# Mutating a minibinder against an Aspergillus ACB domain

The surface this binder covers is a stretch of helices, lined with aromatic and aliphatic side chains and edged with charges, next to a loop bearing two phenylalanines. It belongs to an ACB domain-containing protein from Aspergillus brasiliensis. All structures and effects on binding described here come from computation rather than measurement.

Target sequence: MSAFETAAAEVKNLKSKPSDEEMLQLYALYKVATQSNFAEAPKPSAFDFAGKYKYNAWKKLLDEGVTPEQAQERYIAFVEELKTKYGY

Starting binder, 86 residues: DFFDELLEFLRTARKQAEEDGNRRLARKLRSLEKVLEELIASGGSDEKKLRRFRRKFSRIAKEIQKFAMERWFRDWLKNIGSKKAQ

Here is the predicted structure of the unmutated complex.
């Protein structure tokens, strides 16, 4: 498994749950790292609270020009931070 | 219709809360659904029923948001690393 795939698997085994902001950062980095198609993503409905935050977090990384390679590196590093913070 | 869509959202959220064992949120959602049902039944323009609905909804909106985020993240983690993860 790649270092990225390893980090994605490790996040499942944190001893404590990340904050909402940390959850959104994991998601957004993952979507950019995997080259998911933002233009084809359905816009969240007015009542889809989780979808709204997810969409915005993903869009923010794209607007900042984060590349798939950069997102992959940041994801790996961020998972290491979360392992230290929450226990692994 | 906006109110019909909102009612379906609340019913879905309640069923999800029940599935997860969050009985407190499920009870709050059922109460909110009942107020919205009464508003819809009155034609949707009853100002007193609208104010009552808005007040009840605003009191639990944050709890609904947090529940939706935690449920989404849990489900997303189950599927991360698969070709079907969204």
């Amino acid at each position: 498994m790649s270092a990225f795939e390893t980090a994605a698997a490790e996040v499942k085994n944190l001893k404590s749950k990340p904050s909402d902001e940390e959850m959104l950062q994991l998601y957004a980095l993952y979507k950019v790292a995997t080259q998911s198609n933002f233009a084809e993503a359905p816009k969240p409905s007015a009542f889809d609270f989780a979808g709204k935050y997810k969409y915005n977090a993903w869009k923010k990384l794209l607007d900042e020009g984060v590349t798939p390679e950069q997102a992959q590196e940041r994801y790996i590093a961020f998972v290491e931070e979360l392992k230290t913070k929450y226990g692994y | 219709d906006f109110f019909d869509e909102l009612l379906e959202f609340l019913r879905t959220a309640r069923k999800q809360a029940e599935e997860d064992g969050n009985r407190r949120l499920a009870r709050k959602l059922r109460s909110l659904e009942k107020v919205l049902e009464e508003l819809i039944a009155s034609g949707g323009s009853d100002e007193k029923k609208l104010r009552r609905f808005r007040r009840k909804f605003s009191r639990i909106a944050k709890e609904i948001q947090k529940f939706a985020m935690e449920r989404w993240f849990r489900d997303w983690l189950k599927n991360i690393g698969s070709k079907k993860a969204q």

The binder's first helix rests on the target's loop at Phe47 and Phe49. Its third helix runs from target Phe49 and Tyr53 across Met23, Leu26 and Tyr27 to Tyr30, where the binder's tail takes over. Each variant is built on the running best, initially this starting design.

## Glutamate in place of Phe2, alanine in place of Leu77

Binder Phe2 lies against target Phe47, while Leu77, on the third helix, grazes target Val11 and Lys12. Evaluating glutamate and alanine here suggests poorer binding, and neither is kept. Glu2 still meets Phe47, and Ala77 touches Lys12. A carboxylate is probably a poor substitute for a ring beside phenylalanine, though either mutation could be responsible.

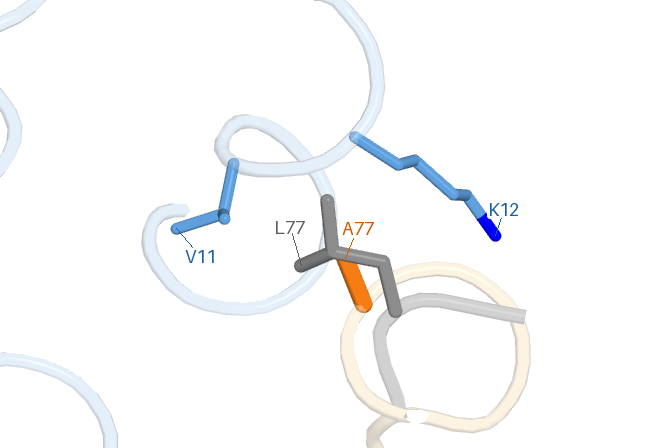
Alanine in place of Leu77 near target Val11 and Lys12, with the old side chain gray, the new one orange and target residues blue. Only one of the repeated predictions is pictured each time, with dashes for its possible hydrogen bonds; a bond that most other predictions lack is treated as absent in the text.

## Isoleucine in place of Gln65, valine in place of Gly81

On the third helix, Gln65 touches target Phe49 and hydrogen-bonds to Tyr53; in the tail, Gly81 makes a backbone hydrogen bond to target Tyr30. Computationally, this variant binds comparably to the running best, which stays. Ile65 lies against both Phe49 and Tyr53, and the bond to Tyr30 passes to binder Ile80. These replacements plausibly offset what is lost.

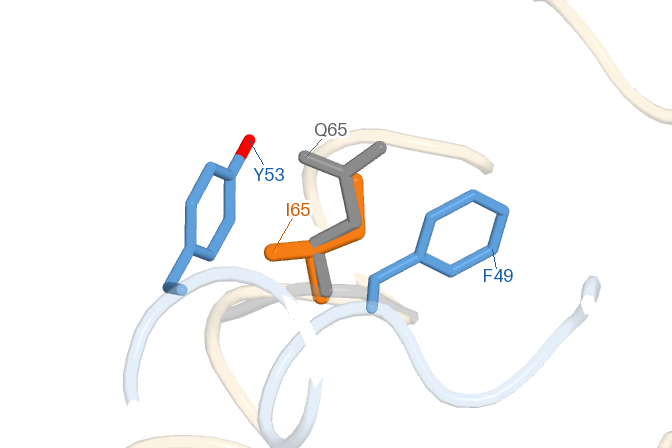
Isoleucine in place of Gln65, with target Phe49 and Tyr53.

## Valine in place of Ile64

Binder Ile64, also on the third helix, only brushes target Phe49. There is reason to expect that valine makes binding neither stronger nor weaker, and it is not adopted. Val64 is just as peripheral, so the missing carbon probably contributed little.

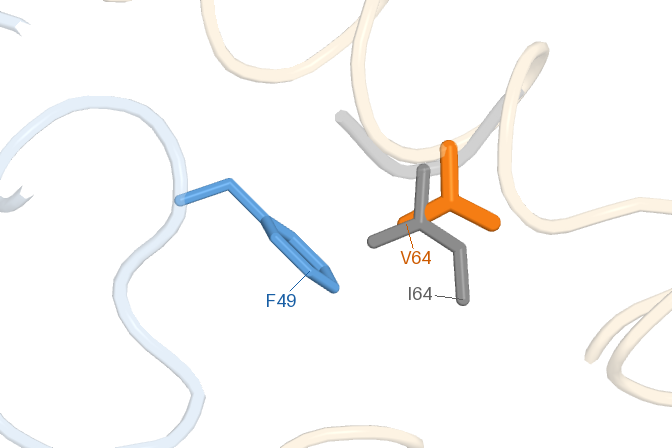
Valine in place of Ile64, with target Phe49.

## Tyrosine in place of both Phe9 and Ile80

Phe9, on the binder's first helix, contacts target Phe47 and Phe49, while Ile80 sits against target Ala8, Lys12 and Tyr30. Modelling the two tyrosines suggests much poorer binding, and both are dropped. The binder has no reliable placement, so there are no contacts to interpret. Crowding at either site is only a guess.

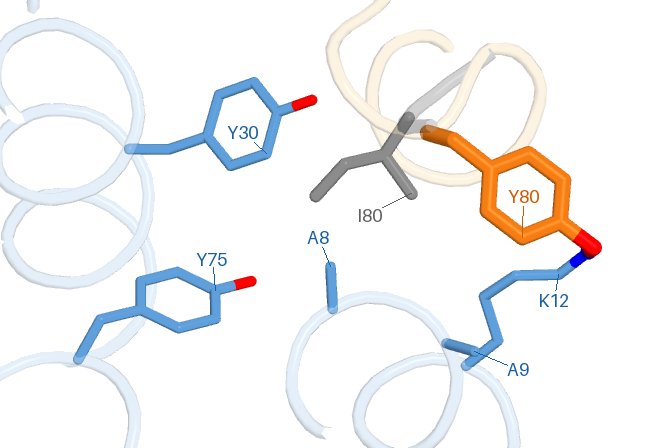
Tyrosine in place of Ile80, with target Ala8, Lys12, Tyr30 and Tyr75.

## Alanine in place of Leu6, tryptophan in place of Phe73

Leu6, on the first helix, touches target Phe47; Phe73, on the third, nestles among target Pro18, Met23 and Leu26. By computation, this variant compares favorably with the running best and replaces it. Ala6 retains Phe47, and Trp73 extends its reach to target Val11 and Lys17. Binder Glu5 now meets Phe47, and Phe57 meets Phe49. The indole may fill its site more fully, or the alanine may let the helix settle; the two effects cannot be separated.

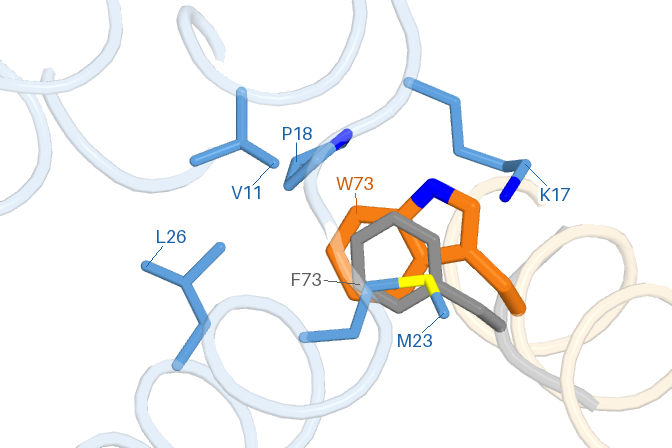
Tryptophan in place of Phe73, with target Val11, Lys17, Pro18, Met23 and Leu26.

## Aspartate in place of Gln65

Binder Gln65 now rests on target Phe49 and Tyr53, hydrogen-bonding to the latter. Aspartate is expected to leave binding about where it is, so glutamine stays. Asp65 keeps Phe49 but loses Tyr53, and its charge finds no partner. Binder Phe9 picks up target Asp48, perhaps in compensation.

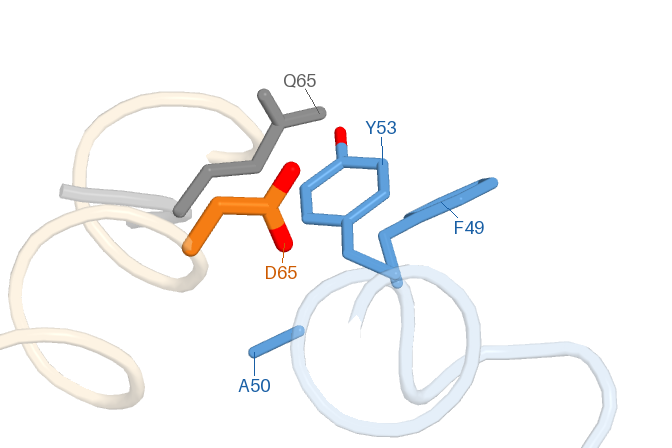
Aspartate in place of Gln65, with target Phe49, Ala50 and Tyr53.

## Tyrosine in place of Phe2, glycine in place of Phe9

Both of these binder phenylalanines lean on target Phe47. Modelling tyrosine and glycine together suggests better binding, and this becomes the running best. Tyr2 holds on to Phe47, Gly9 scarcely touches the loop, and binder Ala13 and Ala68 now reach target Phe49. Removing a ring may let the target's loop sit closer to these small residues, although the tyrosine could also contribute.

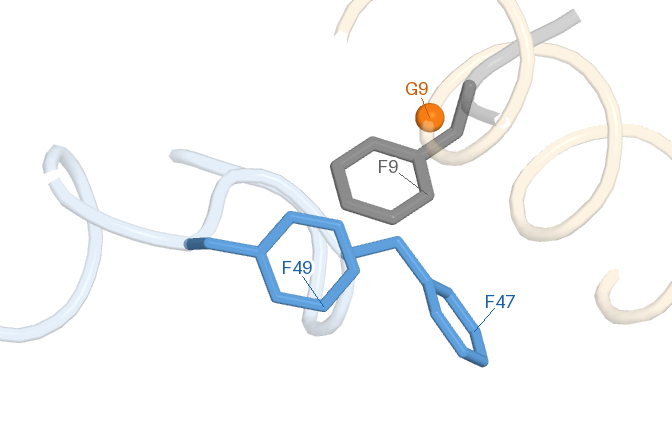
Glycine in place of Phe9, with target Phe47 and Phe49.

## Isoleucine in place of Gly9, phenylalanine in place of Leu10

Binder Gly9 skims target Phe47 and Phe49, and its neighbor Leu10 skims Phe49. Computationally, the bulkier pair compares unfavorably with the running best and is discarded. Both new side chains contact Phe47, but binder Ala13 and Ala68 lose Phe49. That fits the idea that the target's loop needs room here.

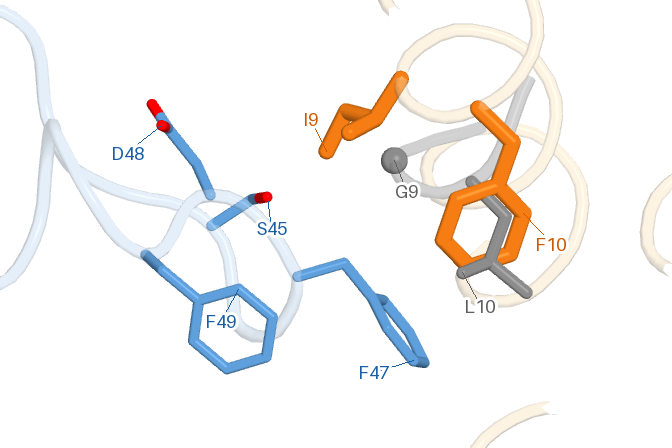
Isoleucine in place of Gly9 and phenylalanine in place of Leu10, with target Ser45, Phe47, Asp48 and Phe49.

## Aspartate in place of Gln65, alongside Tyr2 and Gly9

In the present background, binder Gln65 touches and hydrogen-bonds to target Tyr53 but no longer reaches Phe49. There is reason to expect that aspartate makes binding stronger, and it is carried forward. Asp65 preserves both interactions with Tyr53 and adds a salt bridge to target Lys52. The same mutation was neutral earlier, so the intervening first-helix mutations apparently position the carboxylate where it can find the lysine.

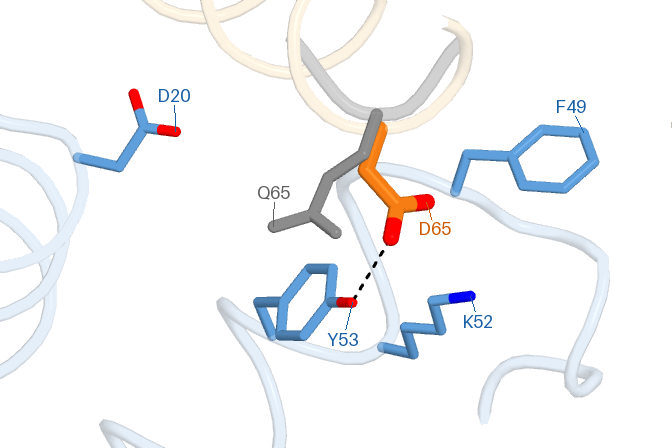
Aspartate in place of Gln65, with target Asp20, Phe49, Lys52 and Tyr53.

## Proline in place of Ala13, leucine in place of Ile80

Binder Ala13 contacts target Phe49; Ile80 touches target Lys12 and Tyr30, with a backbone hydrogen bond to Lys12. The calculation suggests far poorer binding for this pair, which is set aside. Leu80 packs much as isoleucine did, without the hydrogen bond, but Pro13 makes no lasting contact. Binder Tyr2 and Ala68 leave the target's loop, and the Asp65 salt bridge breaks. Proline disrupts helical hydrogen bonding, making it the likelier, though unproven, cause.

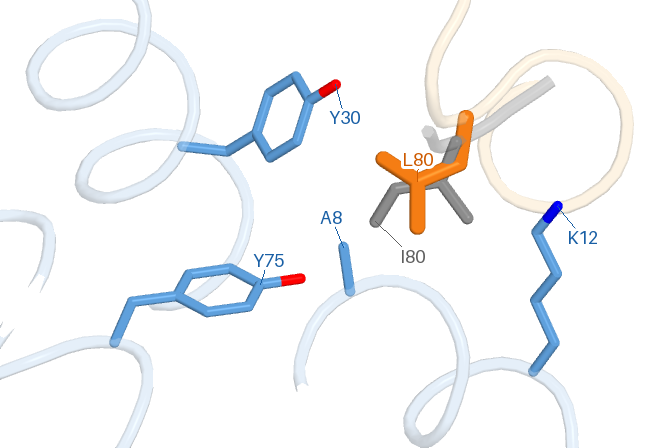
Leucine in place of Ile80, with target Ala8, Lys12, Tyr30 and Tyr75.

## Tyrosine in place of Lys84

Lys84, in the binder's tail, has no persistent contact with the target. With tyrosine, computed binding is comparable to the running best, which is retained. Tyr84 finds no stable partner either, presumably explaining the indifference.

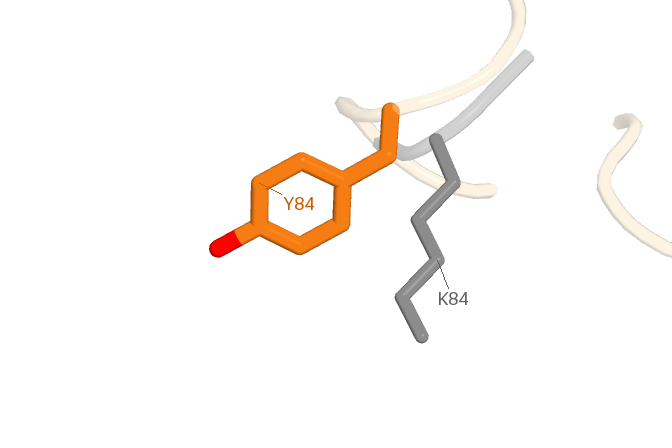
Tyrosine in place of Lys84, with no target residue near enough to draw.

## Valine in place of Ala6, tyrosine in place of Ala68

Binder Ala6 sits against target Phe47, and Ala68, on the third helix, against target Phe49 and Ala50. These mutations are expected to make binding much weaker, and both alanines stay. Val6 still touches Phe47, but Tyr68 only grazes Phe47 and Ala50. Binder Tyr2 and Ala13 lose the target's loop, and Asp65 loses target Lys52. Added bulk, most plausibly the tyrosine's, seems to wedge the surfaces apart.

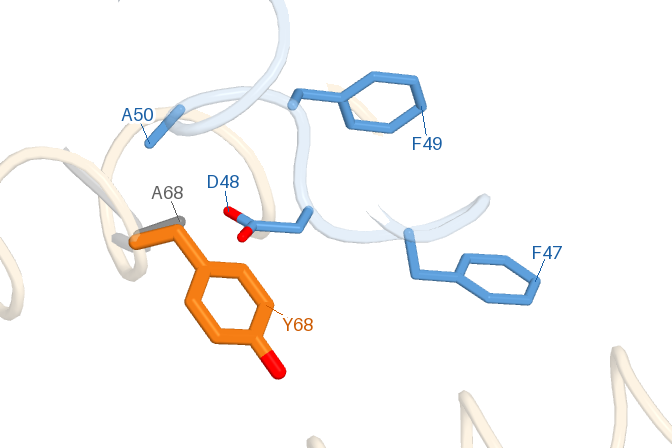
Tyrosine in place of Ala68, with target Phe47, Asp48, Phe49 and Ala50.

## Phenylalanine in place of Trp76

Trp76, late in the binder's third helix, lies against target Tyr27 and Tyr30. Modelling phenylalanine suggests poorer binding, so tryptophan remains. Phe76 touches the same tyrosines, so the contacts alone do not explain the loss. The broader indole probably covers them better.

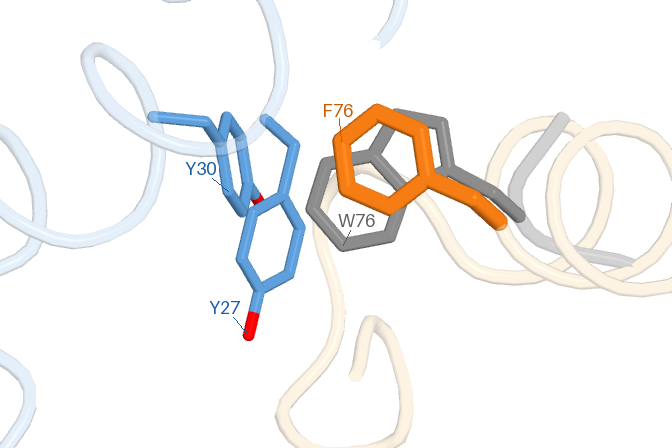
Phenylalanine in place of Trp76, with target Tyr27 and Tyr30.

## Tyrosine in place of Phe57, valine in place of Ile80

Phe57, on the third helix, contacts target Phe47 and Phe49, while Ile80 engages target Lys12 and Tyr30. Computationally, this variant binds much like the running best and is not retained. Tyr57 keeps both phenylalanines; Val80 still touches Lys12 but gives up the hydrogen bond and Tyr30. Those tail interactions appear dispensable.

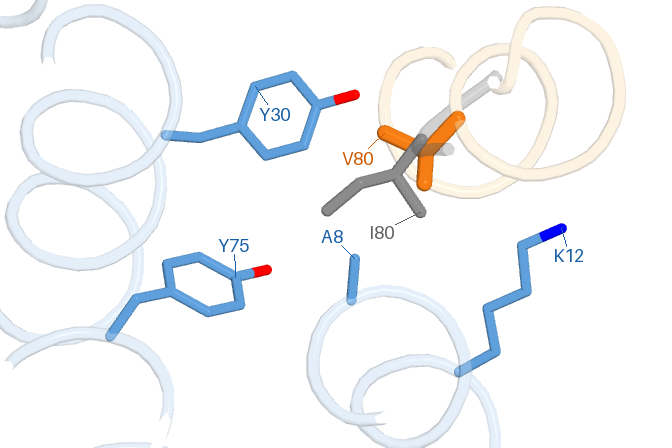
Valine in place of Ile80, with target Ala8, Lys12, Tyr30 and Tyr75.

## Glutamate in place of Trp73, threonine in place of Ile80

Binder Trp73 spans target Val11, Lys17, Pro18, Met23 and Leu26, and Ile80 again adjoins target Lys12 and Tyr30. There is reason to expect neither stronger nor weaker binding from this pair, and the running best stands. Glu73 takes over binder Glu70's salt bridge to Lys17 and touches Met23, though it approaches the like charge of target Asp20. Thr80 meets target Ala8 and Val11, while binder Trp72 and Trp76 gain target Leu24 and Met23, respectively. This repacking may make up for the lost indole.

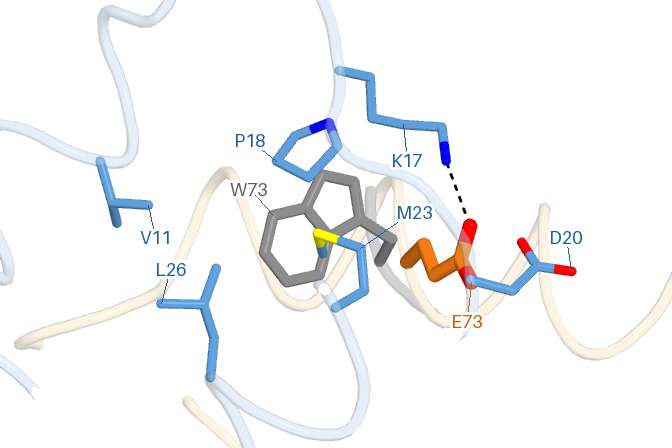
Glutamate in place of Trp73, with target Val11, Lys17, Pro18, Asp20, Met23 and Leu26.

## Leucine in place of Phe57, lysine in place of Leu77

Binder Phe57 touches target Phe47 and Phe49, and Leu77 touches target Val11 and Lys12. The calculation suggests unchanged binding, and neither mutation is kept. Leu57 just brushes Phe47, and Lys77 retains only Lys12. Since contact shrinks at no evident cost, both positions seem secondary.

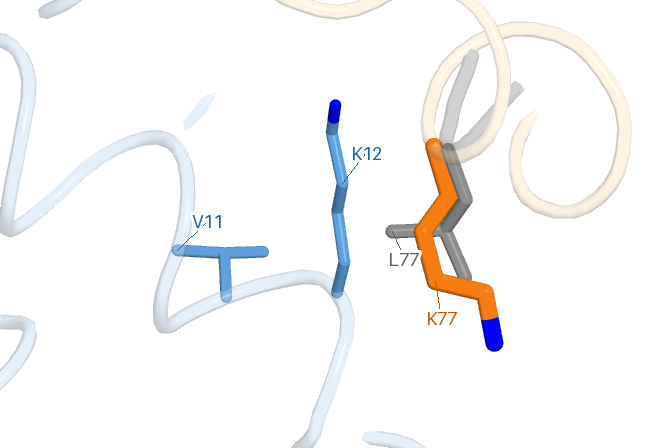
Lysine in place of Leu77, with target Val11 and Lys12.

## Isoleucine in place of Met69, tyrosine in place of Lys84

Met69, on the binder's third helix, lies among target Asp20, Leu24, Ala50 and Tyr53, while Lys84 has no regular partner. Computationally, this variant binds favorably compared with the running best, and both mutations are kept. Ile69 relinquishes Leu24, and binder Lys66 forms a salt bridge to Asp20, though binder Glu70 also nears that acid. Tyr84 remains unengaged and was neutral alone, so isoleucine probably supplies the gain, perhaps because its shorter side chain lets the helix approach Asp20.

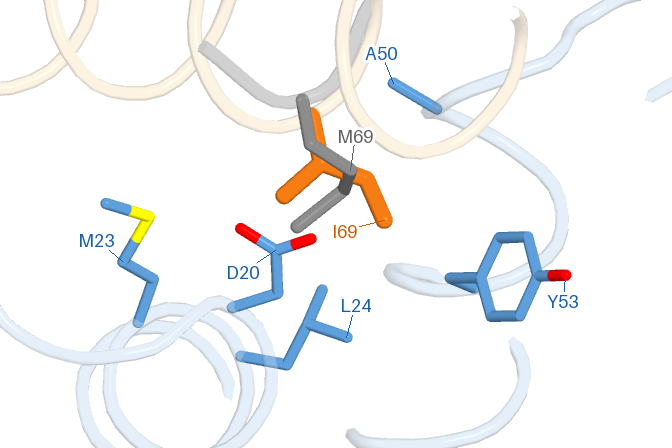
Isoleucine in place of Met69, with target Asp20, Met23, Leu24, Ala50 and Tyr53.

## The resulting binder

That last variant is the best overall, with a confidently modelled interface and predicted binding far better than the start's. It carries Tyr2, Ala6, Gly9, Asp65, Ile69, Trp73 and Tyr84.

Final sequence: DYFDEALEGLRTARKQAEEDGNRRLARKLRSLEKVLEELIASGGSDEKKLRRFRRKFSRIAKEIDKFAIERWWRDWLKNIGSKYAQ

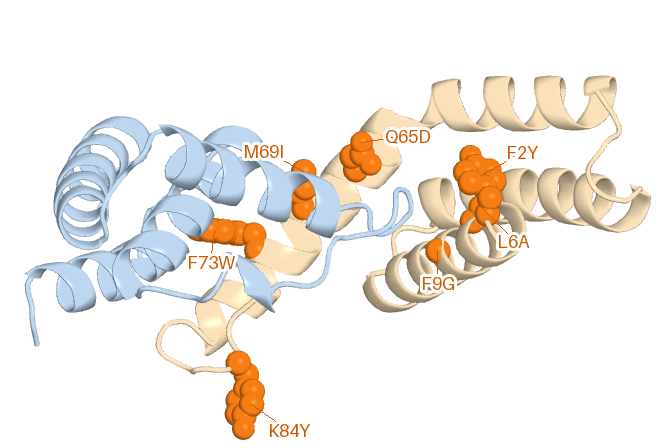
The final complex, with the target pale blue, the binder pale orange and side chains that differ from the start as orange spheres.

## What this target wants

Around target Phe47 and Phe49, the predictions favor room: small residues at binder positions 6, 9, 13 and 68, with an aromatic ring at 2. Variants adding bulk there, proline at 13 or glutamate at 2 all fare worse in the models, though that evidence comes from paired mutations.

Along the third helix, they favor tryptophan at 76 against target Tyr27 and Tyr30, and isoleucine at 69 against target Ala50 and Tyr53. Binder Trp72, never varied, covers target Met23, Tyr27 and Lys54. Trp73 fits the neighboring hydrophobic patch but appears replaceable.

Acidic side chains at binder 65 and 70 pair with target Lys52 and Lys17, and binder Lys66 with target Asp20. Aspartate at 65 is predicted to help only where it reaches its partner. Binder positions 57, 64, 77 and 84 look tolerant, and 80 accepts valine or threonine, whereas tyrosine and leucine there appear only in variants predicted to bind much more weakly.